# A helical minibinder against a UBA domain-containing protein

The target, a UBA domain-containing protein from Actinomycetota, has this sequence: MSTANLQTGPDLELEMVERWRAESLVRAGYDHESAAVLAASHEVDLHLATHLLEAGCSIDLALQILL

The starting design, a minibinder of 94 residues, has this one: SKEEFEAFKKLVKKLINWKKKQARKKVSKVKGLNKKARAAVKEGMKILDKTMKKVNKAKEGEAELLKEGLEELVEGFANIVNGIKEFLAELANN

A model of the two together, with the target as the first chain:
Amino acid sequence: MSTANLQTGPDLELEMVERWRAESLVRAGYDHESAAVLAASHEVDLHLATHLLEAGCSIDLALQILL
Amino acid sequence: SKEEFEAFKKLVKKLINWKKKQARKKVSKVKGLNKKARAAVKEGMKILDKTMKKVNKAKEGEAELLKEGLEELVEGFANIVNGIKEFLAELANN
């Protein structure tokens, strides 16, 4: 029944937010896989995630703290 | 530097408070925790509270205490999550 578009209003907005969050995390220094996981965890504050890398935390430690 | 230390200290305190809030939320979603699970949650919260006290007392030049605080944060939260997971596994068990 679905044709070409698998996304609709609220779902499209959620995907756009998650993409923006993931792109922001990559710019902050996370690898793409870690950024995607963090972006999907909507309770995670991007400001905190960015600060952890700025403070010198490894990506692995940041994931343990944030997830 | 002093500015970097204070910023890191503030970050660690925010993370501890945030994880305590997350922990309370996870606990509230599960009804009827047994004594074992409640003890694990209580121990995890105790670790987080002790970590907060240590972090609050940390002075410039003691950045290692802040790093220890992050590690203890992970440990304390893990106690809570594992306690809940074991309880749920026992309920689903068999």

The target offers a mostly hydrophobic site. One helix supplies L48, H51, L52 and A55, and another supplies Q64, I65 and L66, just before the chain ends at L67. A loop bearing E43 and V44 lies to one side.

The binder meets this surface with two helices. On its helix 1, F8 rests on the target's A55, L11 on H51 and L52, K14 on L48, and L15 on L48, L52 and I65. Further along, the binder's W18 lies against the target's E43, V44 and L66, and K19 hydrogen-bonds to the backbone of I65 and L67. On helix 3, the binder's L70 meets the target's I65, and V74 meets Q64 and I65.

All structures and binding effects described here are computed, not measured. Each mutant carries one swap in the binder and is compared with the best design so far.

## The rim of the interface

With E71Q, on helix 3, computed binding goes up. The glutamate has no lasting contact with the target, and the glutamine only grazes the target's L61. So small a contact explains little, but a neutral amide may be easier than a negative charge to place beside a hydrophobic side chain on an acidic protein. This mutant becomes the best design so far.

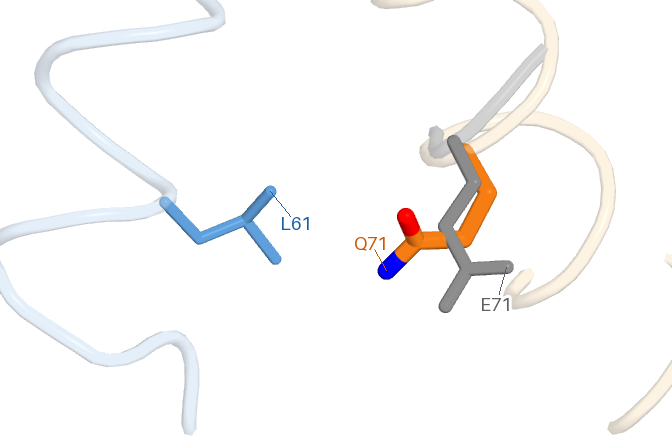
The E71Q swap beside the target's L61, with the old side chain in gray, the new one in orange and target residues in blue. In every panel, a dashed line is a polar contact in that particular model; the text goes by what most predictions agree on, which may be fewer bonds.

The swap K19N, on helix 1, is predicted to be very harmful. The lysine donates a hydrogen bond to the backbone of the target's I65, whereas the mutant cannot be placed on the target with confidence. Asparagine can also donate hydrogen bonds, but it is much shorter and uncharged, and probably cannot reach the carbonyls at the end of the target's helix. K19 stays.

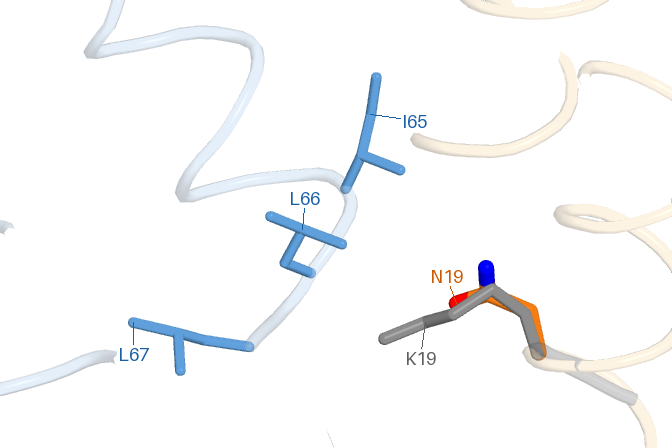
The K19N mutant laid onto the earlier design's pose, with the target's I65, L66 and L67.

For Q22N, one turn further along helix 1, computed binding goes down sharply. The glutamine merely brushes the target's E43, yet removing one methylene leaves no reliable model of the complex. The lost contact does not account for so large an effect. Asparagine's shorter reach or its weaker preference for helices may contribute, and the design keeps Q22.

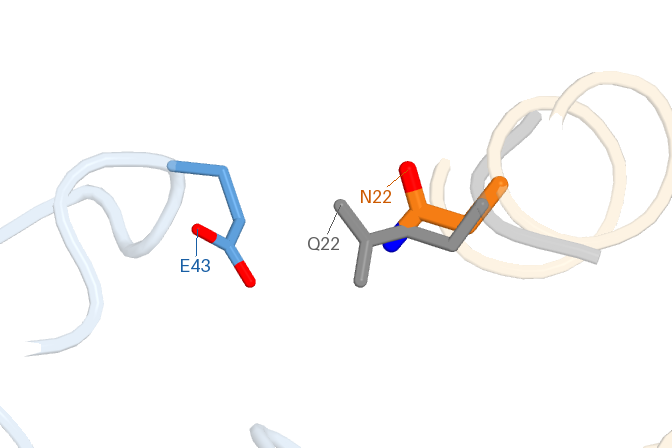
The Q22N swap near the target's E43.

On helix 3, F77K is predicted to be harmless, though no real gain. The phenylalanine is only in glancing contact with the target's L67. The lysine instead hydrogen-bonds to the backbone of the target's Q64, and the binder's L73 comes to rest on I65. A position that accepts both an aromatic ring and a charge is probably peripheral. The swap is not carried forward.

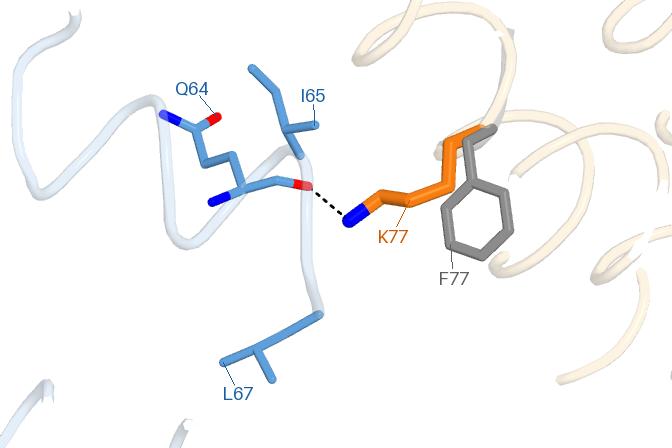
The F77K swap with the target's Q64, I65 and L67.

## The hydrophobic centre

Computed binding goes down steeply with L15M, in the middle of helix 1. In the best design so far, the leucine sits against the target's L52 and I65; with methionine, no dependable bound arrangement emerges. Both side chains are hydrophobic, so the difficulty is likely one of shape, with the longer methionine fitting poorly between the two proteins. The swap is dropped.

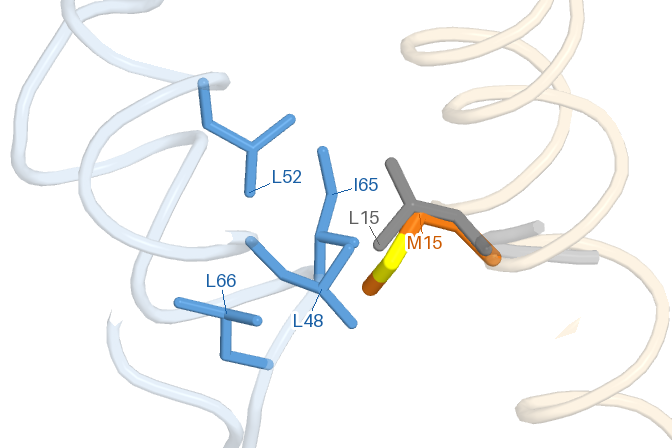
The L15M swap among the target's L48, L52, I65 and L66.

Also on helix 1, W18Y is predicted to do great harm. The tryptophan spans the target's E43, V44 and L66, while the tyrosine mutant has no convincing placement. Tyrosine remains aromatic, but its ring system is smaller and its polar group points elsewhere. It probably cannot cover the same stretch between the loop and the end of the chain. W18 is retained.

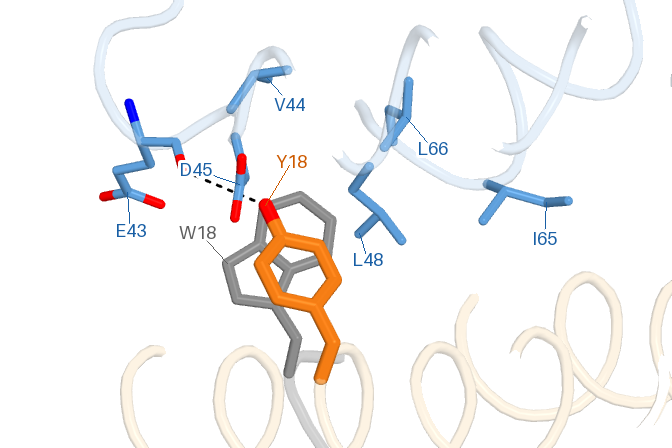
The W18Y swap with the target's E43, V44, D45, L48, I65 and L66.

When V74S is made on helix 3, computed binding goes down by a wide margin. Valine lies against the target's Q64 and I65, and with serine the position of the binder becomes uncertain. A small hydroxyl-bearing side chain offers little nonpolar surface, so it plausibly leaves I65 poorly covered. Valine remains in place.

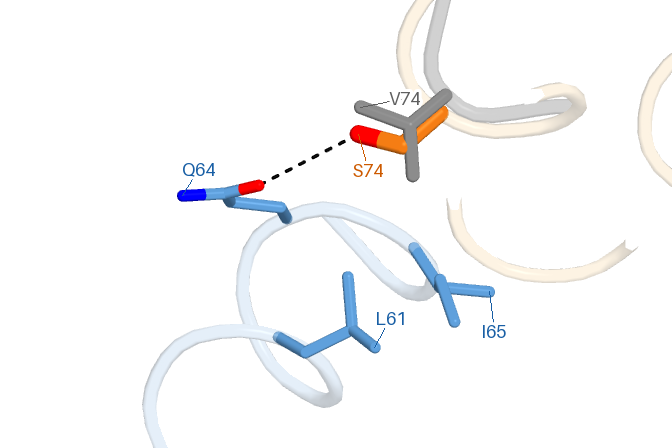
The V74S swap facing the target's L61, Q64 and I65.

## Helix 1 along the target's surface

The F8L mutant, altered near the start of helix 1, shows computed binding going down. Phenylalanine lies firmly on the target's A55, which leucine scarcely reaches. Alanine protrudes very little, so its partner presumably has to supply the reach and most of the contact area, as a broad ring can. The design keeps F8.

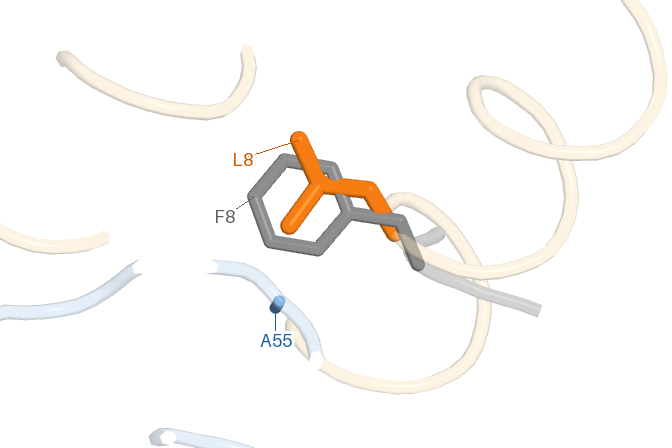
The F8L swap over the target's A55.

Further along this helix, K14F is predicted to be harmful. Both side chains lean on the target's L48, as lysine can do through its hydrocarbon stem. In the mutant, the binder's W18 gains contact with L48 and its L70 with L61, but its L15 loses the target's L52. The rigid ring may shift the helix unfavorably, and the lost positive charge may also matter against an acidic target. K14 is kept.

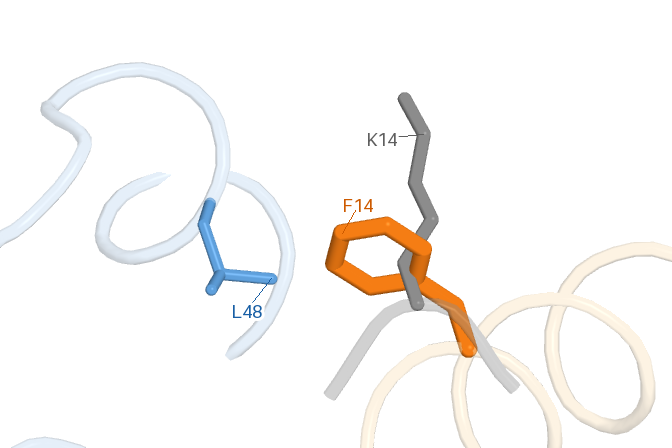
The K14F swap against the target's L48.

With L15E, at the next position, computed binding goes down. Glutamate gives up leucine's contacts with the target's L52 and I65 and lies against L48 instead. The rest of helix 1 rearranges: the binder's F8 gains the target's H51 and L52, L11 trades L52 for H47, K14 loses L48, and W18 loses L66. A carboxylate is costly to bury, and the helix may be moving to accommodate it. The swap is set aside.

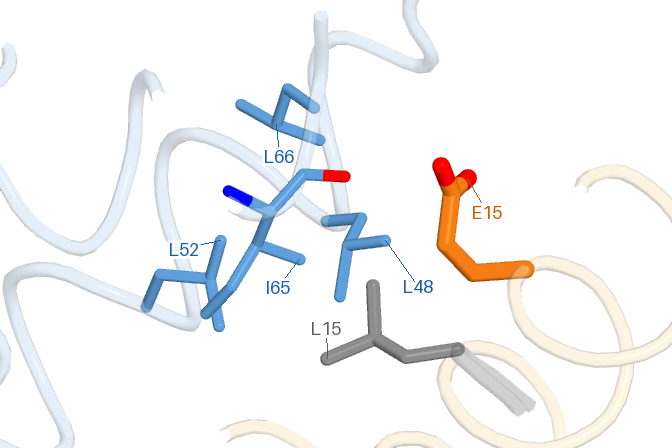
The L15E swap with the target's L48, L52, I65 and L66.

At the same position, L15A is predicted to be very helpful. Alanine makes only faint contact with the target's L48 and I65, where leucine presses on L52 and I65. The gains appear a turn away, as the binder's W18 adds packing against the target's L48 and hydrogen bonding to the backbone of I65 and L66.

A likely reading is that space at position 15 is tight, and a methyl group lets the tryptophan settle more closely than the larger leucine, methionine or glutamate does. The contacts do not explain why methionine fares worse than glutamate. The best design so far now carries L15A and E71Q.

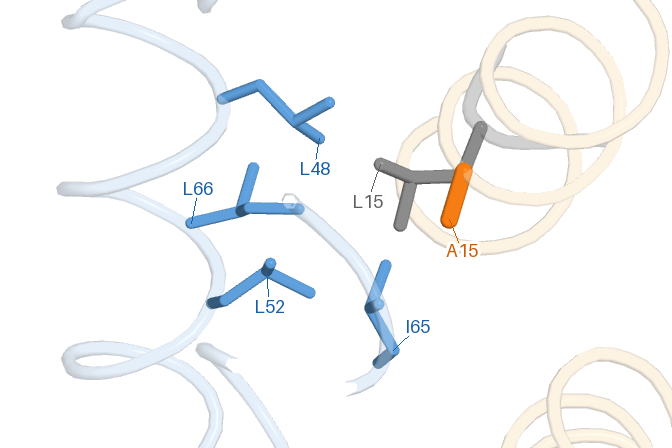
The L15A swap with the target's L48, L52, I65 and L66.

In this background, W18Q makes computed binding go down drastically. The tryptophan packs against the target's E43, V44, L48 and L66 as well as bonding to the backbone, and without it the complex cannot be modelled reliably. Glutamine has a hydrogen-bond donor but nothing like the broad, flat surface of an indole, which seems to be what this spot needs. W18 stays.

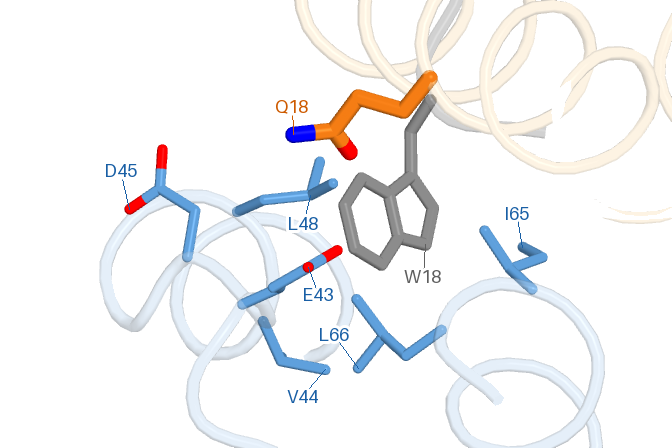
The W18Q mutant laid onto the earlier design's pose, with the target's E43, V44, D45, L48, I65 and L66.

## Helix 3 and the neighboring helix 1

The binder's K67W swap, on helix 3, is predicted to be helpful. The lysine has no persistent partner on the target, whereas the tryptophan lies on G56 and C57, in the loop between the two target helices. Glycine has no side chain and leaves the backbone open to a flat ring, which probably lets the indole extend the interface. K67W joins E71Q and L15A in the best design so far.

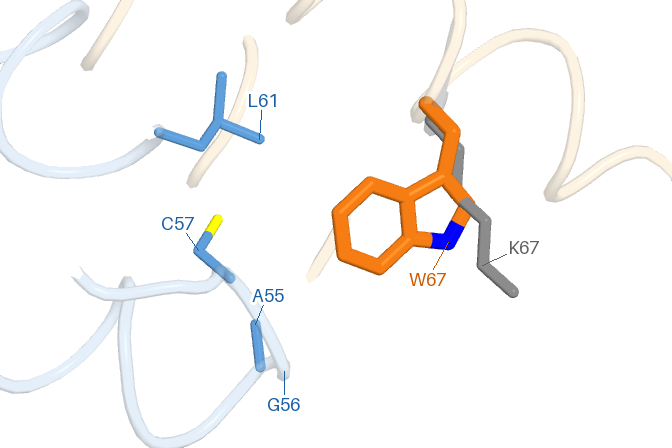
The binder's K67W swap with the target's A55, G56, C57 and L61.

For L73F, on the same helix, computed binding goes down heavily. Leucine now rests on the target's I65, and the phenylalanine mutant finds no trustworthy fit. With the binder's L70 and V74 close by, there may be too little room for a rigid ring, either against the target or between the binder's own helices. L73 is retained.

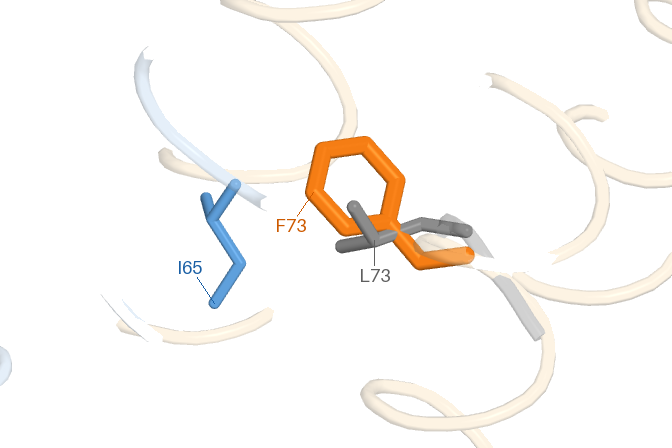
The L73F swap beside the target's I65.

Made again on helix 1, now with W67 present, W18Q is predicted to be severely harmful. This time a bound arrangement is modelled, in which the glutamine touches and hydrogen-bonds to the target's D45 in place of all the tryptophan's contacts. The binder's L11 and A15 gain packing on the target's L48 and its Q22 bonds to E43, while K19 loses a bond to the backbone of Q64. These new contacts apparently cannot make up for the indole, and the swap is again rejected.

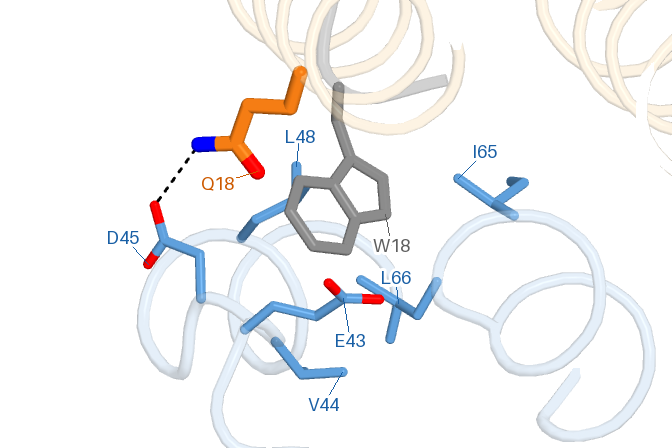
The W18Q swap in the design carrying W67, with the target's E43, V44, D45, L48, I65 and L66.

Back on helix 3, V74L leaves computed binding about unchanged. Valine here contacts the target's Q64, and leucine reaches both Q64 and I65. The binder's Q22 gains a hydrogen bond to the backbone of the target's L67, but its W67 loses G56, so gains and losses may cancel. Set beside the serine mutant, this suggests that nonpolar character matters more here than exact size. V74 is kept.

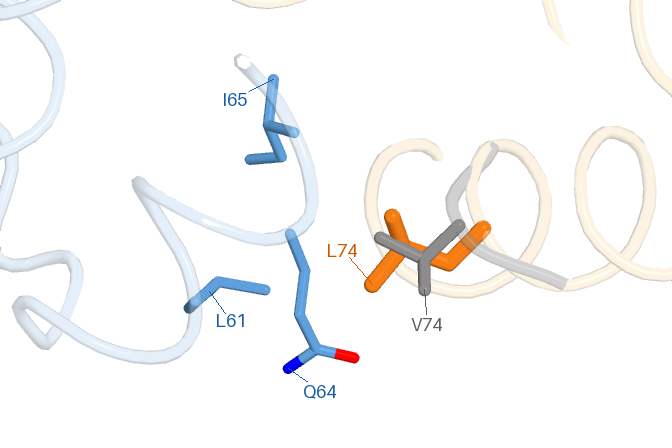
The V74L swap facing the target's L61, Q64 and I65.

With W67V in the binder, computed binding goes down greatly. The tryptophan covers the target's G56 and C57, while the valine mutant has no well-defined placement. Valine is probably too short to reach the loop, but that cannot be the whole explanation, since lysine is tolerated here without a steady contact. Its branched side chain may also sit poorly in the helix. W67 stays.

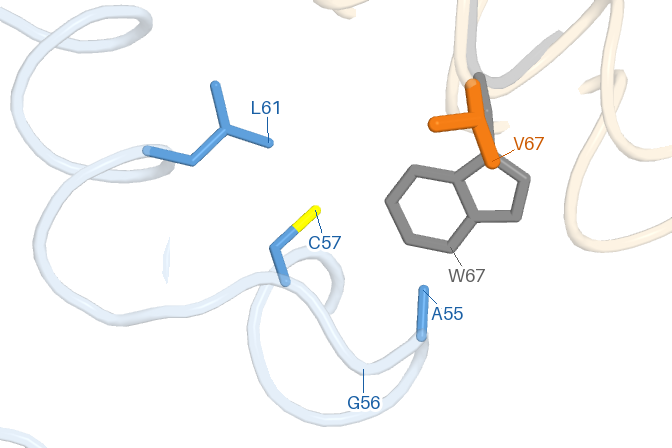
The binder's W67V swap with the target's A55, G56, C57 and L61.

## The whole interface

The best design overall carries L15A, K67W and E71Q. Its predicted binding is far better than that of the starting design, and its interface is modelled with confidence.

Its sequence is: SKEEFEAFKKLVKKAINWKKKQARKKVSKVKGLNKKARAAVKEGMKILDKTMKKVNKAKEGEAELLWEGLQELVEGFANIVNGIKEFLAELANN

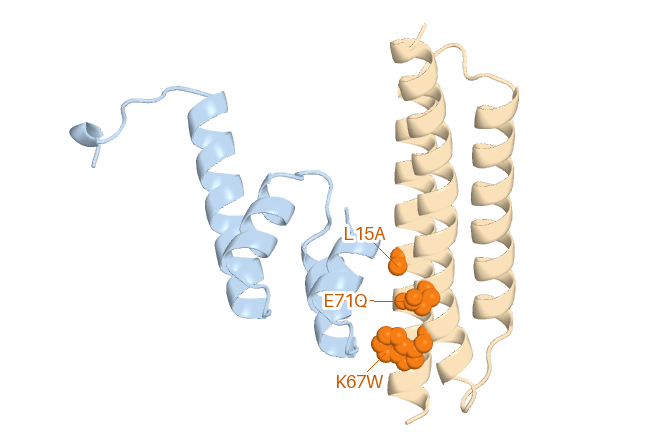
The whole final complex, with the target in pale blue, the binder in pale orange and the side chains that differ from the start as orange spheres.

The predictions favor a binder built around W18, whose indole covers the target's E43, V44, L48 and L66 and hydrogen-bonds to its backbone. Beside it they favor a small alanine at position 15 and a long lysine at 19, which bonds to the backbone of the target's Q64, I65 and L67. Glutamine is preferred to asparagine at 22, where it ends up bonding to the backbone of the target's L66, and lysine is preferred to phenylalanine at 14.

Large aromatic rings are favored over the target's smallest residues, with the binder's F8 on A55 and its W67 on G56 and C57. Aliphatic side chains fill in between: L11 on the target's H51 and L52, L70 and L73 on I65, and valine or leucine at 74 against Q64. At the rim, glutamine is favored over glutamate at 71, while 77 accepts phenylalanine or lysine.

The predictions argue against bulk or negative charge at 15, a ring at 14 or 73, a small polar residue at 74, and the shorter side chains tried at 8, 18, 19, 22 and 67. Overall they favor broad rings where the target is open, small side chains where space appears tight, and long hydrogen-bond donors toward the backbone at the end of its chain.